The binder, an antibody Fv, covered a largely helical surface on a sigma-70 family RNA polymerase sigma factor from Actinomycetes. Aromatic and aliphatic side chains lay there among arginines, with loops at the edges.

Target sequence: MSPEDDQAFERLYYLWHPRVLAYVLRRVRVDQAADIVEEVFLIAWRRRAAVPAEALPWLLVTARNLVSEELRRHRRRDALAQALALSERNDTTPGADVIAIERLTVLEALSELSEKDREALIMTVWDGLTAAEAARVVGCSSTAFAVRLHRARRRLAAALDGSSRQGRVIGPERSAAGTPSSPSEVLE

Starting design: VH: QVQLVQSGAEVKKPGSSVKVSCKSSGGFFDNYLISWVRQAPGQGLDWMGGIIPNYGMPAYAQKFQGRVTISADIFSNTAYMELNSLTSEDTAVYFCARISLNSPNYAFDVWGQGTTVTVSS VL: QSALTQPPAVSGTPGQRVTISCSGSDSKFRYQGLNWYQQFPGTAPKLLIYSDNERPSVVPDRFSGSKSGTSASLAISGLQSEDEAEYYCAALIPGPLTVVFGGGTQLTVL

Backbone model:
Amino acid sequence: MSPEDDQAFERLYYLWHPRVLAYVLRRVRVDQAADIVEEVFLIAWRRRAAVPAEALPWLLVTARNLVSEELRRHRRRDALAQALALSERNDTTPGADVIAIERLTVLEALSELSEKDREALIMTVWDGLTAAEAARVVGCSSTAFAVRLHRARRRLAAALDGSSRQGRVIGPERSAAGTPSSPSEVLE
Amino acid sequence: QVQLVQSGAEVKKPGSSVKVSCKSSGGFFDNYLISWVRQAPGQGLDWMGGIIPNYGMPAYAQKFQGRVTISADIFSNTAYMELNSLTSEDTAVYFCARISLNSPNYAFDVWGQGTTVTVSS
Amino acid sequence: QSALTQPPAVSGTPGQRVTISCSGSDSKFRYQGLNWYQQFPGTAPKLLIYSDNERPSVVPDRFSGSKSGTSASLAISGLQSEDEAEYYCAALIPGPLTVVFGGGTQLTVL
Repeated sequence: MSPEDDQAFERLYYLWHPRVLAYVLRRVRVDQAADIVEEVFLIAWRRRAAVPAEALPWLLVTARNLVSEELRRHRRRDALAQALALSERNDTTPGADVIAIERLTVLEALSELSEKDREALIMTVWDGLTAAEAARVVGCSSTAFAVRLHRARRRLAAALDGSSRQGRVIGPERSAAGTPSSPSEVLE
Repeated sequence: QVQLVQSGAEVKKPGSSVKVSCKSSGGFFDNYLISWVRQAPGQGLDWMGGIIPNYGMPAYAQKFQGRVTISADIFSNTAYMELNSLTSEDTAVYFCARISLNSPNYAFDVWGQGTTVTVSS
Repeated sequence: QSALTQPPAVSGTPGQRVTISCSGSDSKFRYQGLNWYQQFPGTAPKLLIYSDNERPSVVPDRFSGSKSGTSASLAISGLQSEDEAEYYCAALIPGPLTVVFGGGTQLTVL
């Protein structure tokens, strides 16, 4: 194996491994995530000539396929369903954090959306993908994805309004990584 | 303006344990590696380990493996570090700090104020 | 015995340009993005440089970073007395996720 091939693959691995790990963790249980991420990079090594300069969407298409196979083959709950199951205890006890309650409200609203709409929001808000990158991951045009994202945001807003527990509008604090701080920030 | 607010200073005896908390205010804990970094008097920064809170995926530096337990409670937006079998060499300031996994910079963008732990007989 | 080696001390006079080196002992350092932190006595570190050479908006442009292969440096131009602090390089390493800090460099402004 040539030194140039080894260096190019190592560069790809070190740059993108944490992003691929975070993507997979949001969609599968933690006990499956490491194996899936490892297989993503094994596939990238074997097919290294086909990996484009903009590697992240390619890596995430690969991860998406492996995640889909894992969920189908083992009939396991995805990470959103797992998070909702953990949150079902309805933590209205005294001293509950307002931000934790707002998180539960957003997760509940996301669970009401179609998989396609939910995934569009997760990819742009939590995975930190641009609309162009997300379009490449799902295999549609950037324009088609932008329309889908717009509809998903409107449907999320409707689901949040349908909740009797819709929170007060609080000025959102933007995280450095674009992670939302409140339901309002998610809807942007 | 996200802040990480840590629990107060602790004085401990050798052989005991300490548990330090790190509460995030002003933002969700989602999508972050929450890390613990210690600094002994006059010494450098020493990464102990971290966790991705929503997914319960702790990682530990080899030096602390077996003595440290890192955990998180997403309902209180709080991460915890527990260090067992304390010796005087564990006297240090313990910081929590966060790295966004969505940002390609992978840098600690927010640090807690630090918690002084003194281990003495 | 950090995988990232820094000189323990550097000094300069006001107005000068100083550099602080950070050398990786392992070839994998060649590929990680490198971050720099500034720490004043009794305070938490703060992010100074990320991704080798990027600056947060609140950090003055007289701070700059560079990296070539496994060797990196932080440069401070127009040195000021308030730049006297400890400086650390660091990197996140995947598989498993770990963070490596350099040993730190005390900058003294004479």

Numbering ran sequentially along each chain, without an antibody scheme. Binder residues are marked heavy or light, and all others belong to the target. Structures and outcomes alike came from computation, and none was measured.

Trial 1 was light Q32V, in CDR-L1, where the glutamine rested against target Y14. Predicted affinity increased, and the swap entered the running best. Valine kept the same partner, so a compact nonpolar group probably suited the tyrosine ring better than a flexible amide.

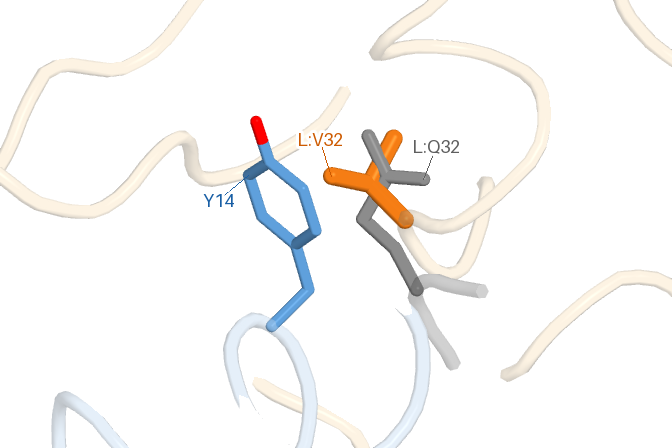
Light Q32V beside target Y14, with the old side chain gray, the new one orange and target residues blue. The close-ups each come from a single predicted structure, whose polar contacts are dashed; the text follows the consensus of the predictions, so the two can differ.

Trial 2, heavy N102W, replaced a CDR-H3 asparagine that hydrogen-bonded through its backbone to target R19, bonded to the backbone of W126 and touched D127. Computed binding went down, and the asparagine stayed. Tryptophan kept the R19 bond and spread over W126, D127, G128 and T179, but lost the bond to the W126 backbone. Broader contact apparently did not repay that loss.

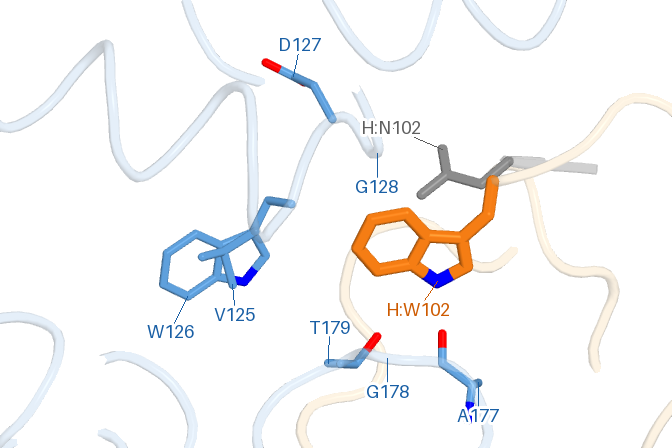
Heavy N102W near target W126, D127, G128 and T179.

In trial 3, heavy L101I altered the neighboring leucine, which lay against target A22. Predicted affinity held level, so the swap was set aside. Isoleucine touched P18 as well as A22, and either isomer seemed adequate for this nonpolar patch.

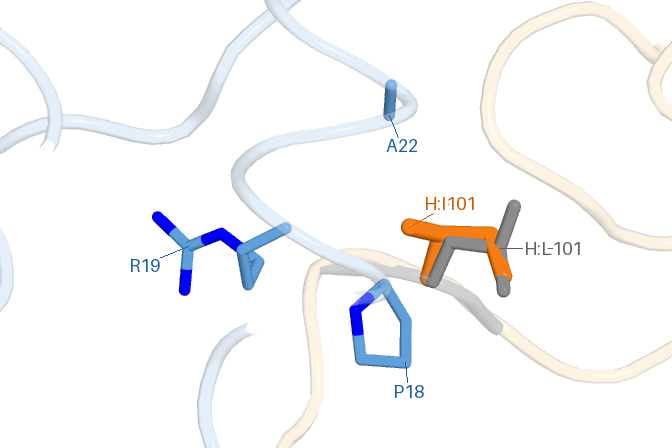
Heavy L101I with target P18, R19 and A22.

Trial 4 tested heavy D30H in CDR-H1, where the aspartate only grazed target W126 and T179. The variant was expected to be a weaker binder and was dropped. Histidine settled against W126, but the pose shifted, parting heavy I52 from target L25 and heavy Y55 from A79. The added bulk or the lost charge may have been responsible.

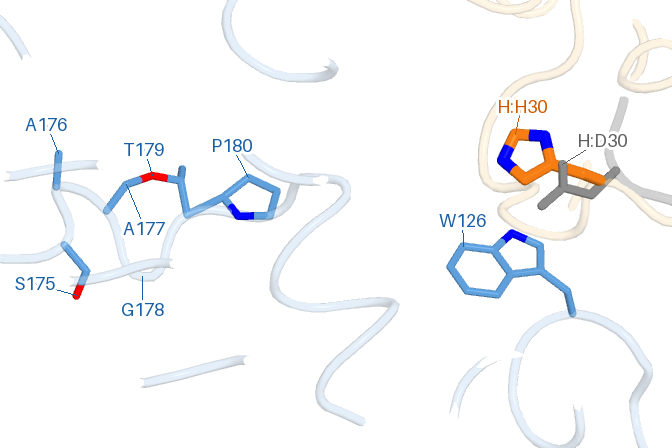
Heavy D30H near target W126 and the loop around T179.

Trial 5 was heavy N31W. This CDR-H1 asparagine hydrogen-bonded to target R26 and to the backbone of W126. Computed binding was essentially unchanged, and the running best stood. Tryptophan leaned on R26 and made neither bond, suggesting that the bonds were worth little or that the new packing offset them.

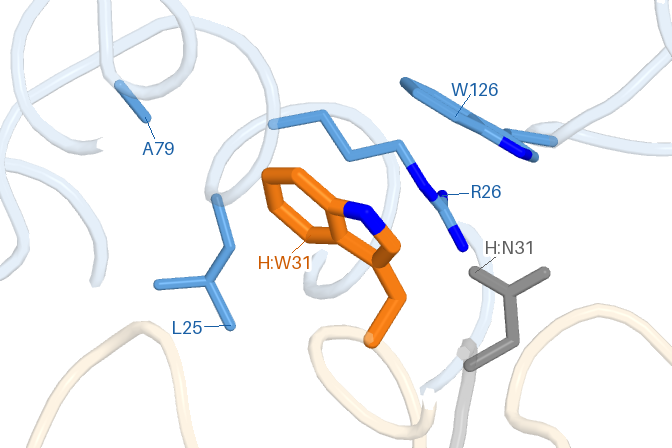
Heavy N31W with target L25, R26 and W126.

Heavy F28H, in trial 6, changed a CDR-H1 phenylalanine that touched target S181 in the running best. Predicted affinity stayed about the same, and the swap was not kept. Histidine met R103 and hydrogen-bonded to the backbone of P180. This edge of the interface seemed to accept either ring.

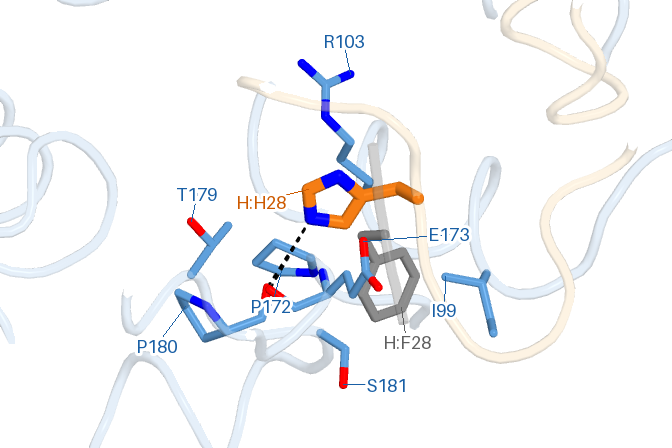
Heavy F28H near target R103, P180 and S181.

Trial 7, heavy D30Y, returned to the aspartate that brushed target W126 and T179. Predicted affinity decreased, and aspartate was retained. Tyrosine lay against R26 and W126, but the pose moved and contacts with target L25, A79 and Y13 were lost. Together with histidine, this suggested that a small acid suited the position, near an arginine, better than a ring.

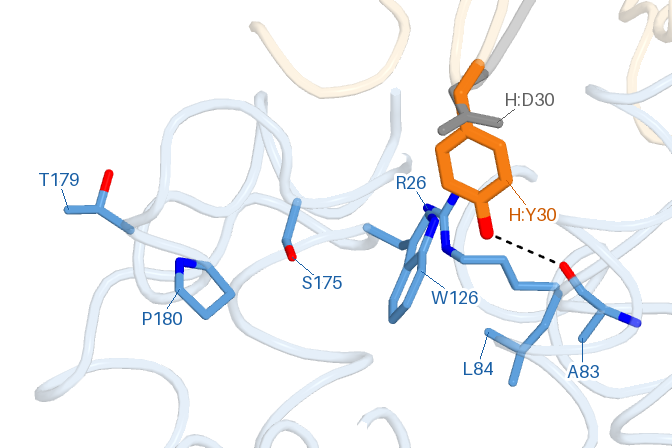
Heavy D30Y with target R26, W126 and T179.

Trial 8 introduced light P94K in CDR-L3, where the proline nestled among target Y13, Y14, H17 and P18. Computed binding went down sharply, and the swap was discarded. The complex could not be modelled with confidence, so no new contacts could be read. Proline presumably both shaped the loop and fitted this cluster of rings in a way that a long, charged lysine could not.

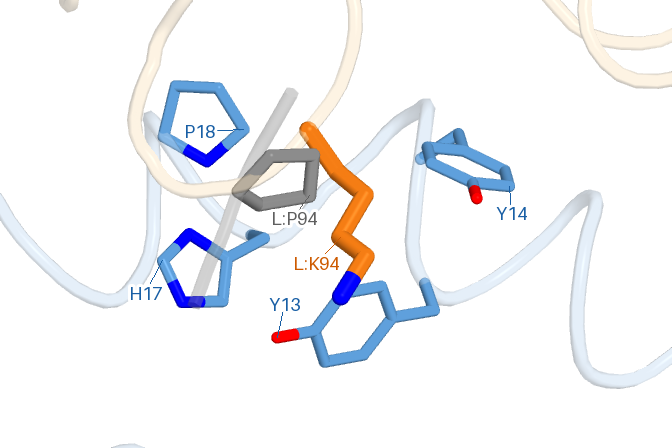
Light P94K with target Y13, Y14, H17 and P18.

In trial 9, light K28R exchanged a CDR-L1 lysine that lay along target Y14. The prediction hardly moved, and lysine remained. Arginine touched the same tyrosine, consistent with either long, basic side chain serving there.

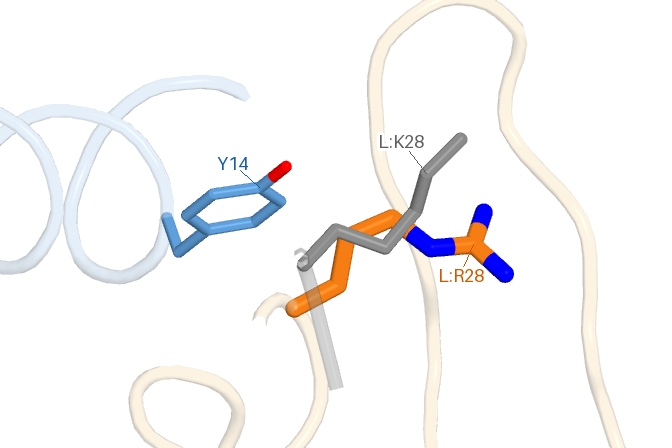
Light K28R beside target Y14.

Trial 10, heavy N31A, removed the amide that bonded to target R26 and the W126 backbone. This design was expected to be a stronger binder and became the running best. Alanine touched A22, and the pose shifted. Heavy D30 formed a salt bridge with target R26, heavy F29 reached R103, and heavy F75 made a backbone-to-backbone hydrogen bond with D97. Since tryptophan had also given up the asparagine's bonds but brought no gain, the benefit probably came from alanine's small size allowing a different seating.

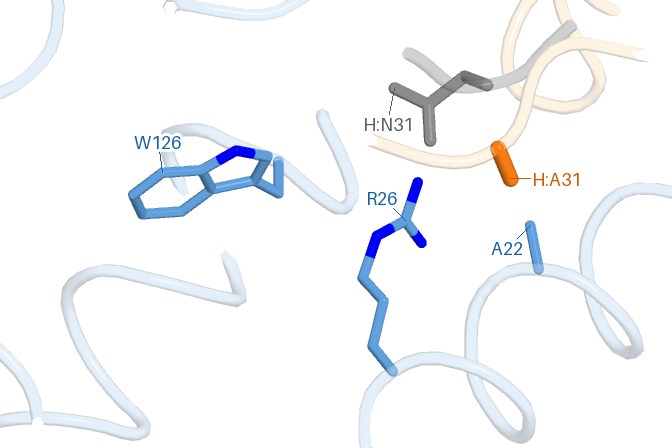
Heavy N31A with target A22, R26 and W126.

Trial 11 was light N53D, at a CDR-L2 position with no lasting contact with the target. Computed binding showed no real change, and the swap was left out. Aspartate found no partner either, so its charge was probably too remote to matter.

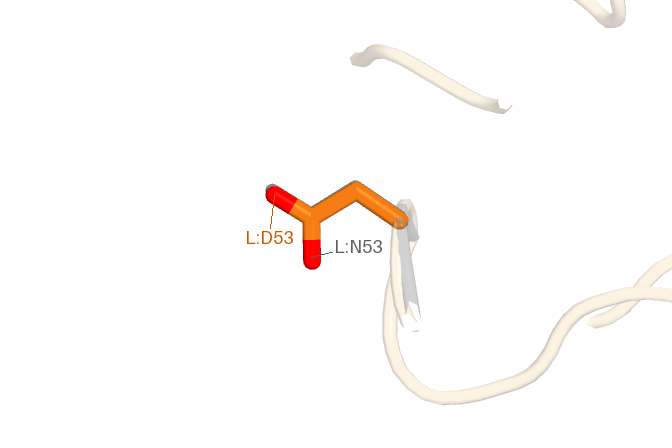
Light N53D, with no target residue close enough to draw.

Trial 12 made light L97I in CDR-L3, where leucine sat against target P18 and L21. Predicted affinity decreased, so leucine was kept. Isoleucine left P18 and only skimmed L21. The heavy D30 salt bridge and the heavy F29 and F75 interactions gained in trial 10 also disappeared. Branching closer to the backbone may have spoiled the fit and unsettled the wider interface.

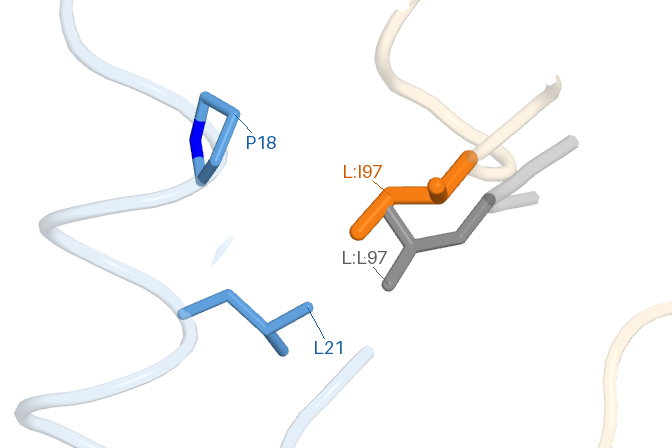
Light L97I with target P18 and L21.

Light G95L, in trial 13, added a side chain to a CDR-L3 glycine that made glancing contact with target Y13 and H17. The variant was expected to be a much weaker binder and was not carried forward. Leucine pressed against Y13, while the same heavy F29, D30 and F75 interactions were lost. Between two prolines, glycine may have provided a backbone shape or clearance that leucine could not.

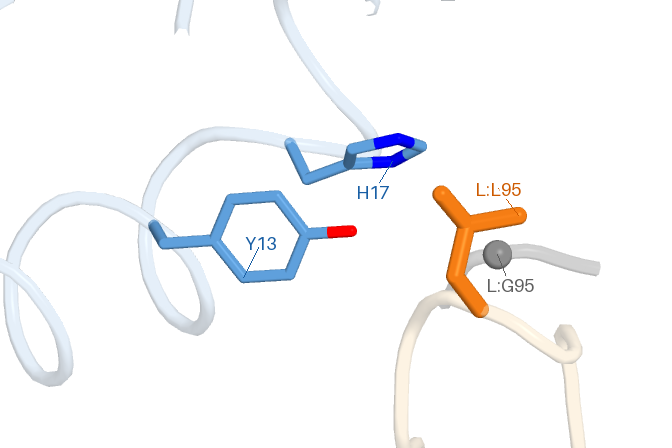
Light G95L with target Y13 and H17.

Trial 14 tested heavy R98G at the base of CDR-H3, where arginine lightly touched target A176 and A177. Predicted affinity was about even, and the running best was unchanged. Glycine made no persistent contact, so the arginine's reach toward that loop seemed to contribute little.

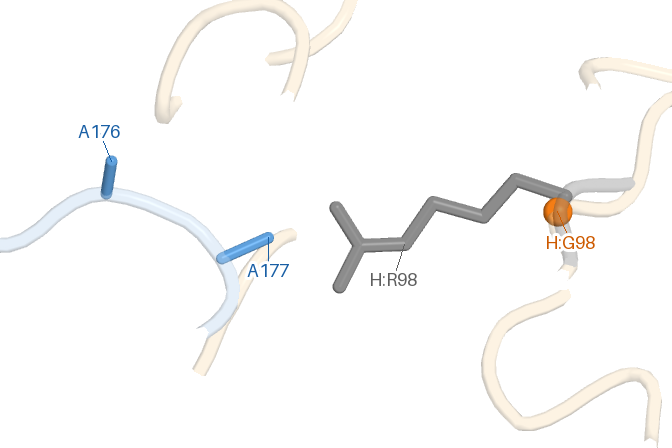
Heavy R98G near target A176 and A177.

Trial 15 was heavy P58K, at a CDR-H2 proline that had no stable contact with the target. Computed binding went up, and the swap joined the running best. Lysine did not engage the target either. Heavy F29 left target R103, heavy Y55 left V30, and heavy N77 lost a hydrogen bond to D97. The contacts did not explain the gain, though an effect on loop shape or overall charge was possible.

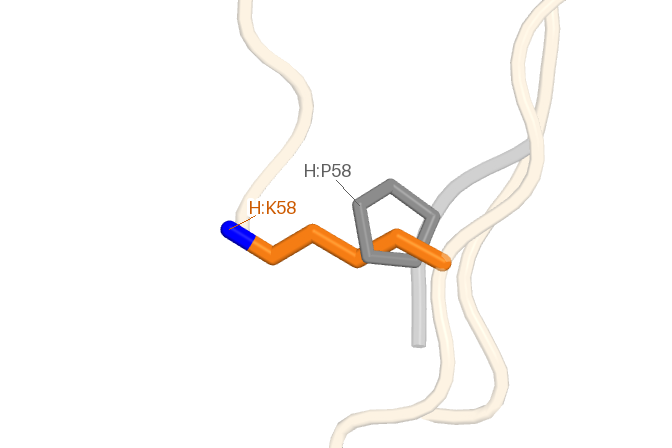
Heavy P58K, with no target residue near enough to be shown.

The best design overall carried light Q32V and heavy N31A/P58K. It was expected to be a much stronger binder than the start, and its interface was modelled with confidence.

Final design: VH: QVQLVQSGAEVKKPGSSVKVSCKSSGGFFDAYLISWVRQAPGQGLDWMGGIIPNYGMKAYAQKFQGRVTISADIFSNTAYMELNSLTSEDTAVYFCARISLNSPNYAFDVWGQGTTVTVSS VL: QSALTQPPAVSGTPGQRVTISCSGSDSKFRYVGLNWYQQFPGTAPKLLIYSDNERPSVVPDRFSGSKSGTSASLAISGLQSEDEAEYYCAALIPGPLTVVFGGGTQLTVL

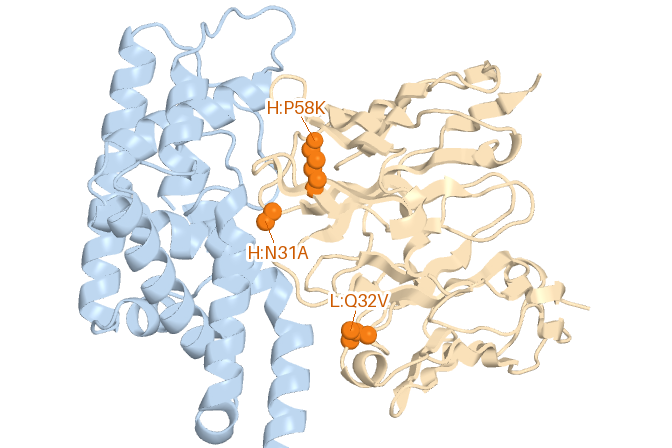
The final complex, with the target pale blue, the binder pale orange and the side chains that differ from the start as orange spheres.

The predictions favored a close, mostly nonpolar fit along target Y13 to L25. That meant proline at light 94, glycine at light 95, leucine at light 97, and valine at light 32 against target Y14. Leucine or isoleucine served at heavy 101, and lysine or arginine at light 28. Around target R26 and W126, they favored small side chains: aspartate at heavy 30 for the salt bridge, alanine at heavy 31, and asparagine at heavy 102 for hydrogen bonds. Lysine was preferred at heavy 58, for unclear reasons.

Other modelled contacts went untested, including light Y31 on target E10, R11 and Y14, heavy Y106 on P18, heavy Y55 and M57 around L25, and framework heavy K23 and F75 at D97. The predictions argued against rings at heavy 30, tryptophan at heavy 102 and, most strongly, changes to the proline and glycine at light 94 and 95. Even the conservative leucine-to-isoleucine swap at light 97 lowered predicted affinity.